# Changing an antibody Fv against a YCII-related protein

The target, a YCII-related domain-containing protein from Streptococcus gallolyticus: MFTMDVVIKNHLIPDDKRDELFEKHAQWVQENYDSGAFLLMGPYTTKEMTGLIIGQADSKVAIEAIAQADAFYPDYADYVINEFNINKINPKIAEIK

The starting Fv: VH: EVQLLESGGGLVRPGGSLRLSCAASEFTIGDNSMVWVRQAPGKGLEWVSAISGEEGNTYYADSVKSRFTISRDNSKNTLYLQMNSLRAEDTAVYYCARALNSFYQEPDLWGRGTLVTVSS VL: QSVLTQPPSVSAAPGQKVAVSCSGSSSNLKYSGVSWYQQLPGTAPKLLIYDNNWRPSGIPDRFSGSKSGTSATLGITGLQTGDEADYYCGTYKYSLEGRVFGGGTRLTVL

Predicted structure:
């Protein structure tokens, strides 16, 4: 299991590339959601231009490969990855929202 | 109750200044993105300004850049909009709102608004 | 002039359903989530839908949202006279580092 903060550096993205890069980024998010690598995600309430991903992969190398496949890598986003083990899952998580 | 309350609206002449205040209850302004949205009489919504996240970066619509300044005072849990060089086109109800998040900044919690009238 | 286009008005009878459309360019809608707001007469706007189809707590499920390409739709079923309001779509525009709203749609329940 991992957490990944994706910190988008919107101010560094060239105006003429912004639409292309955000399109590819959205495709990257959707593909990893559909595969089950990304399980829960959303923007932080307090951290500017930062999204949280909670996901799964076989190794840290696999997680890093997923991050490196994003169109914002390496110049337009930072990826902060932390692995963790599951100790408890409250079944109410499926009832949120 | 989680609430926002705007104040400081009124009648002002063109070229004048006003400072709007927005007091928050039951949540901390300093951790959230906060926005100002205005609505001219009989018109639609117009995004005016935001102060973003705990970082506190500020953003402005082109129509108000250099004339308006968004700020917050975390010790008073209050958001401000300093409006200078006011024009007739600035006449509107001004809403403060808490953003749902600091990425897309969707206005989630809205105040009731305060009327600013810019007229001779 | 709004960057997001909405019809000026829509109407339907109580108990029926209605759709409110919102369209824009690919840079406005294709890659950014759409939010929807209800403004009852004389009141502040209220968030109904965010990120295309999510409802905040307290919004009944007869309000729904969808997005396809550069077009978004707010659906309202089981119309009530209390649903008469102005409805606004909104989205984040990265090039402006800010939000934009549609021009609004007046819903009349007849």
């Amino acid at each position: 299991m991992f957490t990944m903060d994706v910190v988008i550096k919107n101010h560094l993205i060239p105006d003429d590339k912004r639409d292309e890069l955000f399109e590819k980024h959205a495709q990257w998010v959707q593909e990893n959601y559909d595969s089950g690598a990304f399980l829960l995600m959303g923007p932080y309430t307090t951290k500017e231009m930062t999204g949280l991903i909670i996901g799964q992969a076989d190794s840290k190398v696999a997680i890093e490969a997923i991050a490196q496949a994003d169109a914002f890598y390496p110049d337009y986003a930072d990826y902060v990855i932390n692995e963790f083990n599951i100790n408890k899952i409250n079944p109410k998580i499926a009832e949120i929202k | 109750e989680v609430q926002l309350l705007e104040s400081g609206g009124g009648l002002v002449r063109p070229g004048g200044s006003l400072r709007l205040s927005c007091a928050a209850s039951e949540f901390t302004i300093g951790d959230n993105s906060m926005v100002w949205v205005r609505q001219a009489p009989g018109k639609g919504l117009e995004w005016v300004s935001a102060i973003s996240g705990e970082e506190g970066n500020t953003y402005y619509a082109d129509s108000v850049k250099s004339r308006f300044t968004i700020s917050r005072d975390n010790s008073k849990n209050t958001l401000y909009l300093q409006m200078n060089s006011l024009r007739a086109e600035d006449t509107a109800v001004y809403y403060c709102a808490r953003a749902l998040n600091s990425f897309y900044q969707e206005p989630d919690l809205w105040g009731r608004g305060t009327l600013v009238t810019v007229s001779s | 002039q709004s960057v997001l286009t909405q019809p000026p008005s829509v109407s339907a009878a109580p108990g029926q359903k209605v759709a409110v459309s919102c369209s824009g360019s690919s840079s406005n809608l294709k890659y950014s989530g759409v939010s929807w707001y209800q403004q009852l007469p004389g009141t502040a706007p209220k968030l109904l839908i965010y990120d295309n189809n999510w409802r905040p707590s307290g919004i009944p499920d007869r309000f729904s949202g969808s997005k396809s390409g550069t077009s978004a739709t707010l659906g309202i079923t089981g119309l009530q006279t209390g649903d008469e309001a102005d409805y606004y779509c909104g989205t984040y525009k990265y090039s402006l580092e800010g939000r934009v709203f549609g021009g609004g749609t007046r819903l009349t329940v007849l």

The site joins an exposed stretch from Pro43 to Gly51, the nearby Ile8 and Asn10, a helical face from Arg18 to Gln27, and Lys97 at the C-terminus. Heavy-chain residues carry H:, light-chain residues carry L:, and target residues have no prefix. Numbering is sequential along each chain.

All structures and binding outcomes here are computational predictions, and none has been measured. Each step is made on, and compared with, the template, meaning the best design so far.

## CDR-H3 and the stretch from Pro43 to Gly51

Step 1 combines H:S33I, H:S102G and H:Q105R, and ranks far lower. In the template, H:Ser102 forms backbone hydrogen bonds with Tyr44 and Met49, bonds to the Thr45 backbone and rests on Thr46. H:Ser33 only grazes Thr45, and H:Gln105 has no stable partner. A branched isoleucine might crowd the loop, but the variant has no reliable pose in which to check this. The template stands.

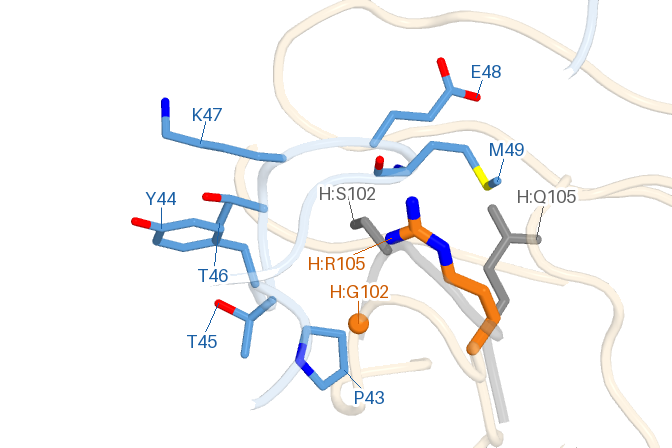
H:S102G and H:Q105R, overlaid on the earlier pose beside Pro43 to Met49, with old side chains gray, new ones orange and target residues blue. Here and below, any dashes link polar atoms that lie close in one sampled model; the text counts only contacts that most of the models share.

Step 2, with H:S102G, H:F103W and L:N53D, outperforms the template in silico. Glycine gives up the Thr45 and Thr46 contacts but keeps the backbone pairing with Tyr44 and Met49, which needs no side chain. H:Trp103 covers Ile8, Pro43, Met49 and Thr50 as phenylalanine did, and also reaches Gly51, so its larger ring plausibly fills this mostly nonpolar patch better.

Position L:53 makes no lasting contact in either form, while L:Tyr31 moves its hydrogen bond from Glu23 to Asp19 and L:Ser27 also bonds to Asp19. The credit cannot be divided, and all three changes enter the template.

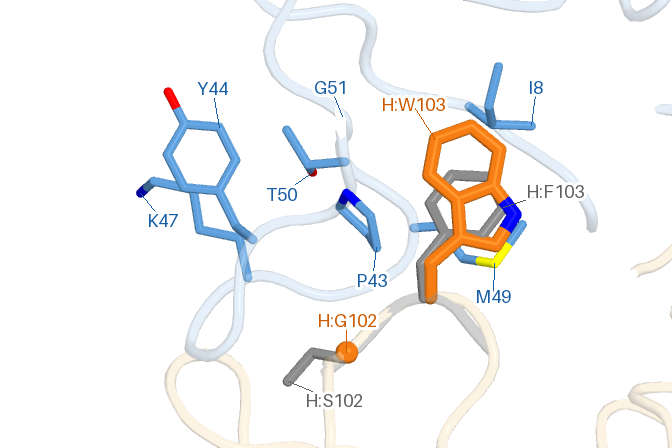
H:F103W and H:S102G with Ile8, Pro43, Tyr44 and Met49 to Gly51.

Step 3 introduces H:Y104T and H:D108Y, and the modelled interaction gets stronger. H:Tyr104 lay against Pro43, whereas threonine has no steady contact, and neither residue at H:108 engages the target. Elsewhere, H:Asn57 settles against Glu48, H:Glu55 no longer holds its like charge close to Glu48, and L:Ser27 loses its bond to Asp19. Any benefit seems indirect, since the changed residues' own contacts do not explain it. Both changes are kept.

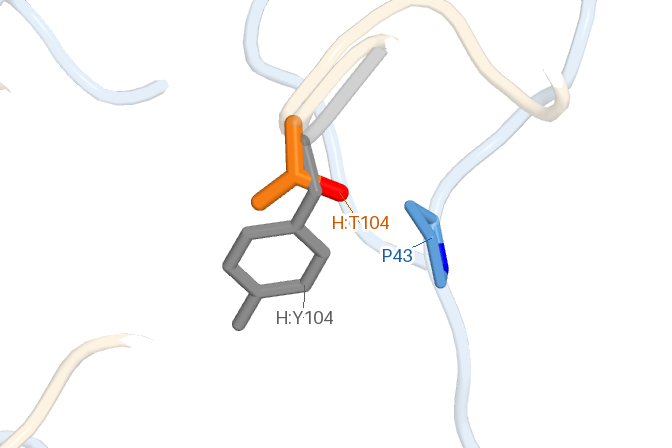
H:Y104T beside Pro43.

## CDR-H2 and Glu48

Step 4 pairs H:N57S with H:Y59V and ranks lower. H:Asn57 and H:Tyr59 each hydrogen-bond to Glu48 and lie against it. Serine keeps the bond without the packing, and valine, short and unable to donate a side-chain bond, loses touch. H:Glu55 also comes close to Glu48 again. The carboxylate probably prefers a fuller ring of donors, and the template is retained.

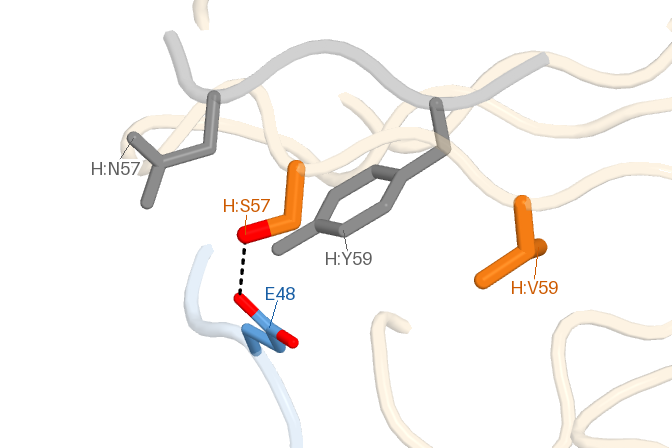
H:N57S and H:Y59V around Glu48.

Step 5 makes H:N57D, H:N101G and L:R55K, which together are expected to reduce affinity sharply. No dependable pose emerges. Aspartate would put a negative charge where H:Asn57 donates to Glu48, and glycine removes the side chain of H:Asn101, which rests on Pro43. Lysine preserves the positive charge that L:Arg55 holds near Lys97. The first two changes are the likelier causes, and none is kept.

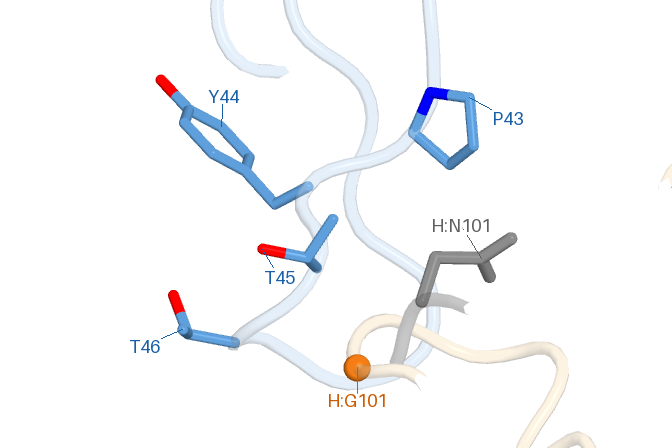
H:N101G alongside Pro43 to Thr46.

## The light chain near Asp19

With L:S27T and L:S95A, step 6 underperforms by a wide margin in silico. L:Ser27 sat against Asp19, which threonine only brushes. L:Ala95 trades serine's faint contact with Arg18 for a backbone bond to Asn10 and packing on Met49, and L:Leu96 meets Glu48 and Met49.

Against these gains, L:Tyr31 lets go of Asp19, H:Asn57 stops packing on Glu48, and H:Glu55 approaches that like charge. Small substitutions appear to shift the wider interface, and new contacts need not make a better one. Both are dropped.

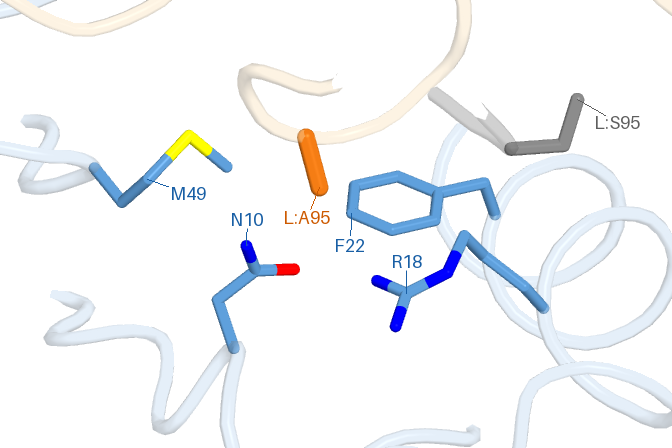
L:S95A with Asn10, Arg18, Phe22 and Met49, the old binder overlaid on the new pose.

## Across the centre of the site

Step 7 brings H:N57Y, H:W103N and L:Y94L, and ranks much lower, with no trustworthy pose. Tyrosine adds bulk where H:Asn57 meets Glu48. A small polar asparagine is unlikely to cover the patch beneath H:Trp103. Leucine removes the ring of L:Tyr94, which lies across Asn10, Arg18, Phe22 and Met49. Any of these could be responsible, and the template stays.

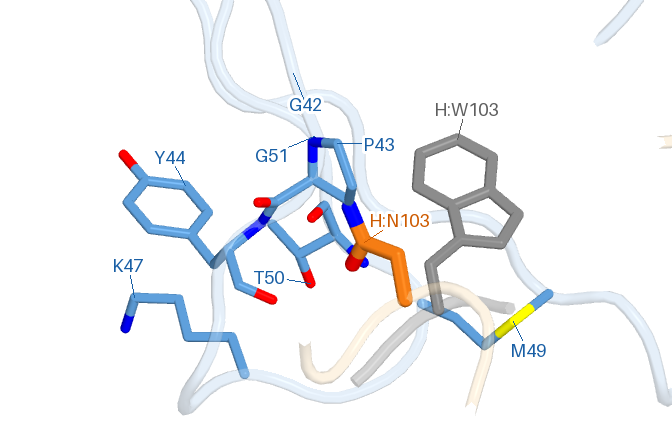
H:W103N overlaid on the earlier pose, near Gly42 to Tyr44 and Met49 to Gly51.

In step 8, H:D31N, H:Y59Q and H:G102F are expected to hurt badly. H:Asp31 only skims Thr45 and Thr46, but H:Tyr59 bonds to Glu48 and H:Gly102 pairs closely with the target backbone. Since both serine and glycine allow that pairing, phenylalanine may simply be too large. The binder cannot be placed with confidence, so this remains an inference, and the changes are discarded.

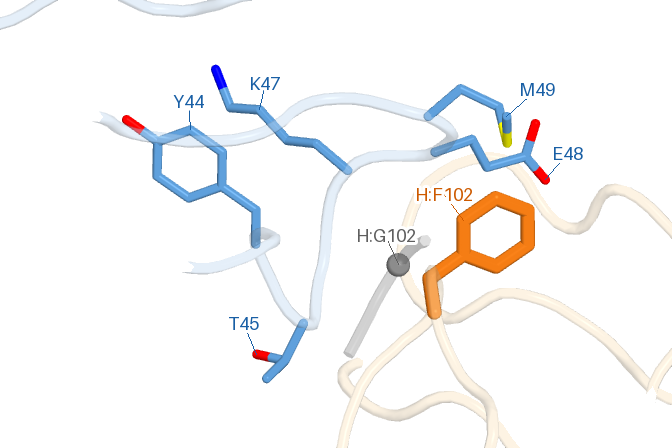
H:G102F among Tyr44, Thr45 and Lys47 to Met49.

## CDR-H1 and Thr46

Step 9 applies H:N32Y and H:Q105R and is expected to enhance affinity. Where H:Asn32 scarcely reached Thr45, the tyrosine ring lies against Thr46. H:Arg105 just reaches Glu48, a complementary charge, though without a salt bridge. H:Trp103 now extends to Phe22, and L:Tyr31 gains Ala26 and a hydrogen bond to Gln27. These gains may outweigh the lost contacts of H:Glu54 with Thr46, H:Glu55 with Lys47 and L:Ser27 with Asp19.

Both changes join the template. It now holds two of the changes from step 1, which casts suspicion on the third, H:S33I, although the background differs.

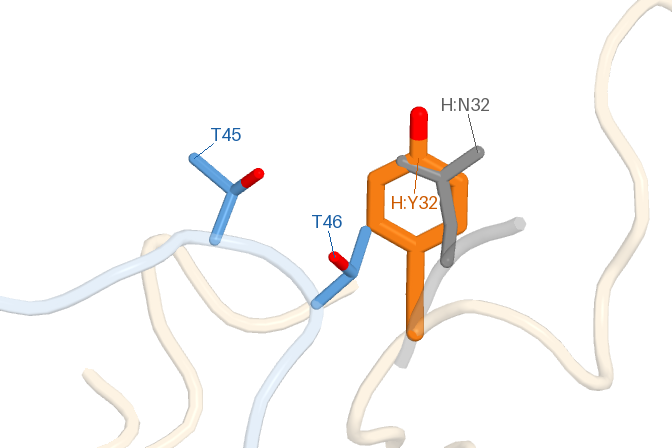
H:N32Y beside Thr45 and Thr46.

## The light-chain tyrosines and the helical face

Step 10 tests H:Y59R with L:Y94L, and the modelled interaction becomes much weaker. H:Tyr59 was bonded to Glu48, and L:Tyr94 lay against Arg18 and Phe22. Arginine might seem a natural partner for Glu48, but the pair yields no credible pose, so its effect cannot be separated from the loss of the ring at L:94. Neither is adopted.

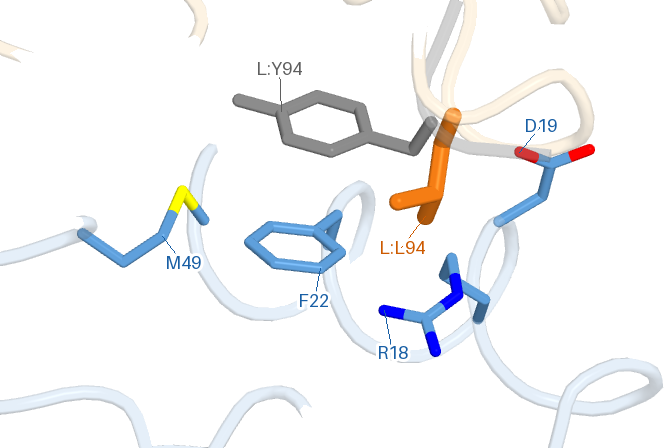
L:Y94L overlaid on the earlier pose, with Arg18, Asp19, Phe22 and Met49.

Step 11 makes the conservative changes H:N101D and L:Y94F and ranks far below the template. H:Asp101 still rests on Pro43, and L:Phe94 on Arg18 and Phe22, but H:Trp103 loses Phe22 and Gly51. The local contacts explain little. A new charge next to the tryptophan or the missing hydroxyl may alter how the binder sits. The template is unchanged.

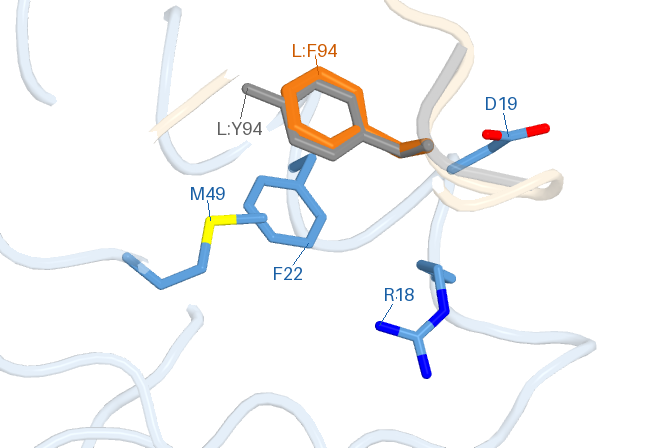
L:Y94F with Arg18, Asp19, Phe22 and Met49.

Step 12 combines H:Y59F, L:Y31L and L:Y94D, and greatly underperforms in silico. Without its hydroxyl, H:Phe59 cannot bond to Glu48 and hardly meets it. L:Leu31 keeps none of the tyrosine's contacts with Glu23, Ala26 and Gln27. L:Asp94 leaves Phe22 and only grazes Arg18, despite their opposite charges. L:Ser95 makes new bonds to Arg18 and Asp19, but H:Trp103 loses Phe22 and L:Glu97 loses its bond to Asn10. All three changes are set aside.

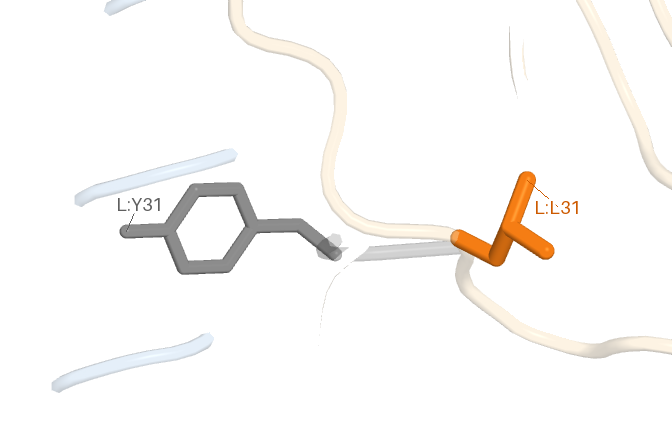
L:Y31L with the old binder overlaid on the new pose, and no target residue near enough to draw.

Step 13, with H:R105N, L:W54Q and L:Y94D, is expected to cut affinity steeply. It removes the positive charge near Glu48, the L:Trp54 ring that lies against Lys97, and the L:Tyr94 ring on Arg18 and Phe22. Aromatic faces suit long basic side chains, and the smaller polar replacements probably cannot supply that surface. No reliable pose is available to confirm it, and the template holds.

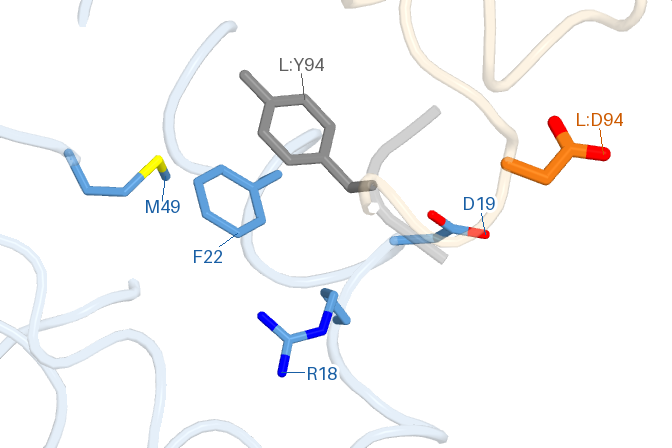
L:Y94D overlaid on the earlier pose, near Arg18, Asp19, Phe22 and Met49.

For H:R105N with L:Y31Q in step 14, the modelled interaction gets weaker. H:Asn105 loses arginine's light touch on Glu48, and H:Asn57 no longer packs there. L:Gln31 bonds to Asp19 and leans on Phe22, in place of the tyrosine's hold on Glu23, Ala26 and Gln27. Glutamine thus finds partners on the helix, but the pair of changes costs more than it recovers and is not kept.

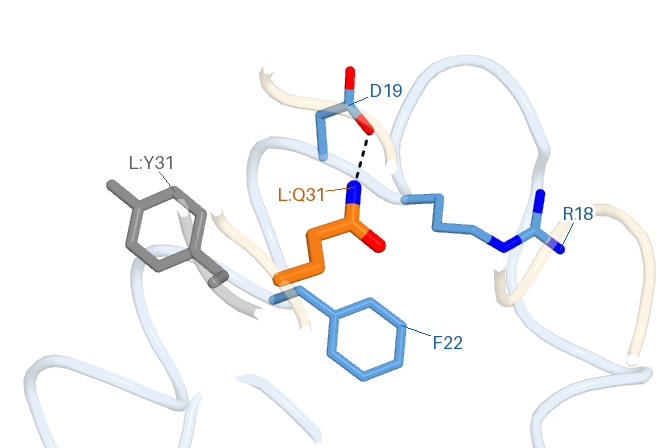
L:Y31Q with Arg18, Asp19 and Phe22, the old binder overlaid on the new pose.

Step 15 makes H:Y32K and L:Y94N, and ranks far lower. H:Lys32 exchanges packing on Thr46 for a hydrogen bond to Thr45, while L:Asn94 keeps Arg18 but loses Phe22. H:Trp103 also leaves Phe22, L:Tyr31 leaves Ala26, and H:Asn57 stops packing on Glu48. New contacts from H:Asp31 to Thr46 and L:Tyr31 to Glu23 apparently do not make up for the lost packing, so the template remains.

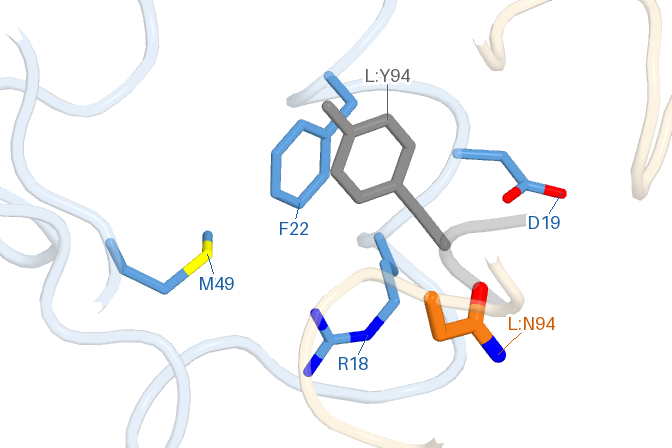
L:Y94N beside Arg18, Asp19, Phe22 and Met49.

## The whole interface

The best design is the template from step 9: VH: EVQLLESGGGLVRPGGSLRLSCAASEFTIGDYSMVWVRQAPGKGLEWVSAISGEEGNTYYADSVKSRFTISRDNSKNTLYLQMNSLRAEDTAVYYCARALNGWTREPYLWGRGTLVTVSS VL: QSVLTQPPSVSAAPGQKVAVSCSGSSSNLKYSGVSWYQQLPGTAPKLLIYDNDWRPSGIPDRFSGSKSGTSATLGITGLQTGDEADYYCGTYKYSLEGRVFGGGTRLTVL

It carries H:N32Y, H:S102G, H:F103W, H:Y104T, H:Q105R, H:D108Y and L:N53D. It ranks far above the start, and its interface is predicted with confidence. In this model, L:Asp53 forms a salt bridge with Lys97 and L:Glu97 forms one with Arg18.

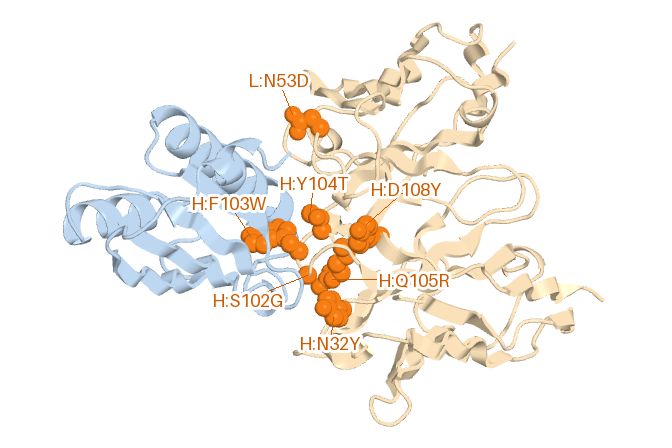
The final complex, with the target pale blue, the binder pale orange and side chains that differ from the start as orange spheres.

Every step changed several residues, so preferences at single positions are inferred. At the centre, the predictions favor a large aromatic at H:103 over Ile8, Phe22, Pro43 and Met49 to Gly51. Beside it, they favor a small residue at H:102 whose backbone pairs with Tyr44 and Met49, and asparagine at H:101 against Pro43. Glu48 suits the neutral donors H:Ser52, H:Asn57 and H:Tyr59, and Thr46 accepts a ring at H:32.

On the helical face, the predictions favor tyrosine at L:31 and L:94. Every variant that replaced either one ranked lower, even with phenylalanine at L:94. The basic residues Arg18 and Lys97 are each met by an aromatic ring and a nearby acid.

The changes to avoid, by these predictions, are bulk at H:102, extra negative charge near Glu48, loss of the donors around it, and exchanging the contacting aromatics for smaller side chains.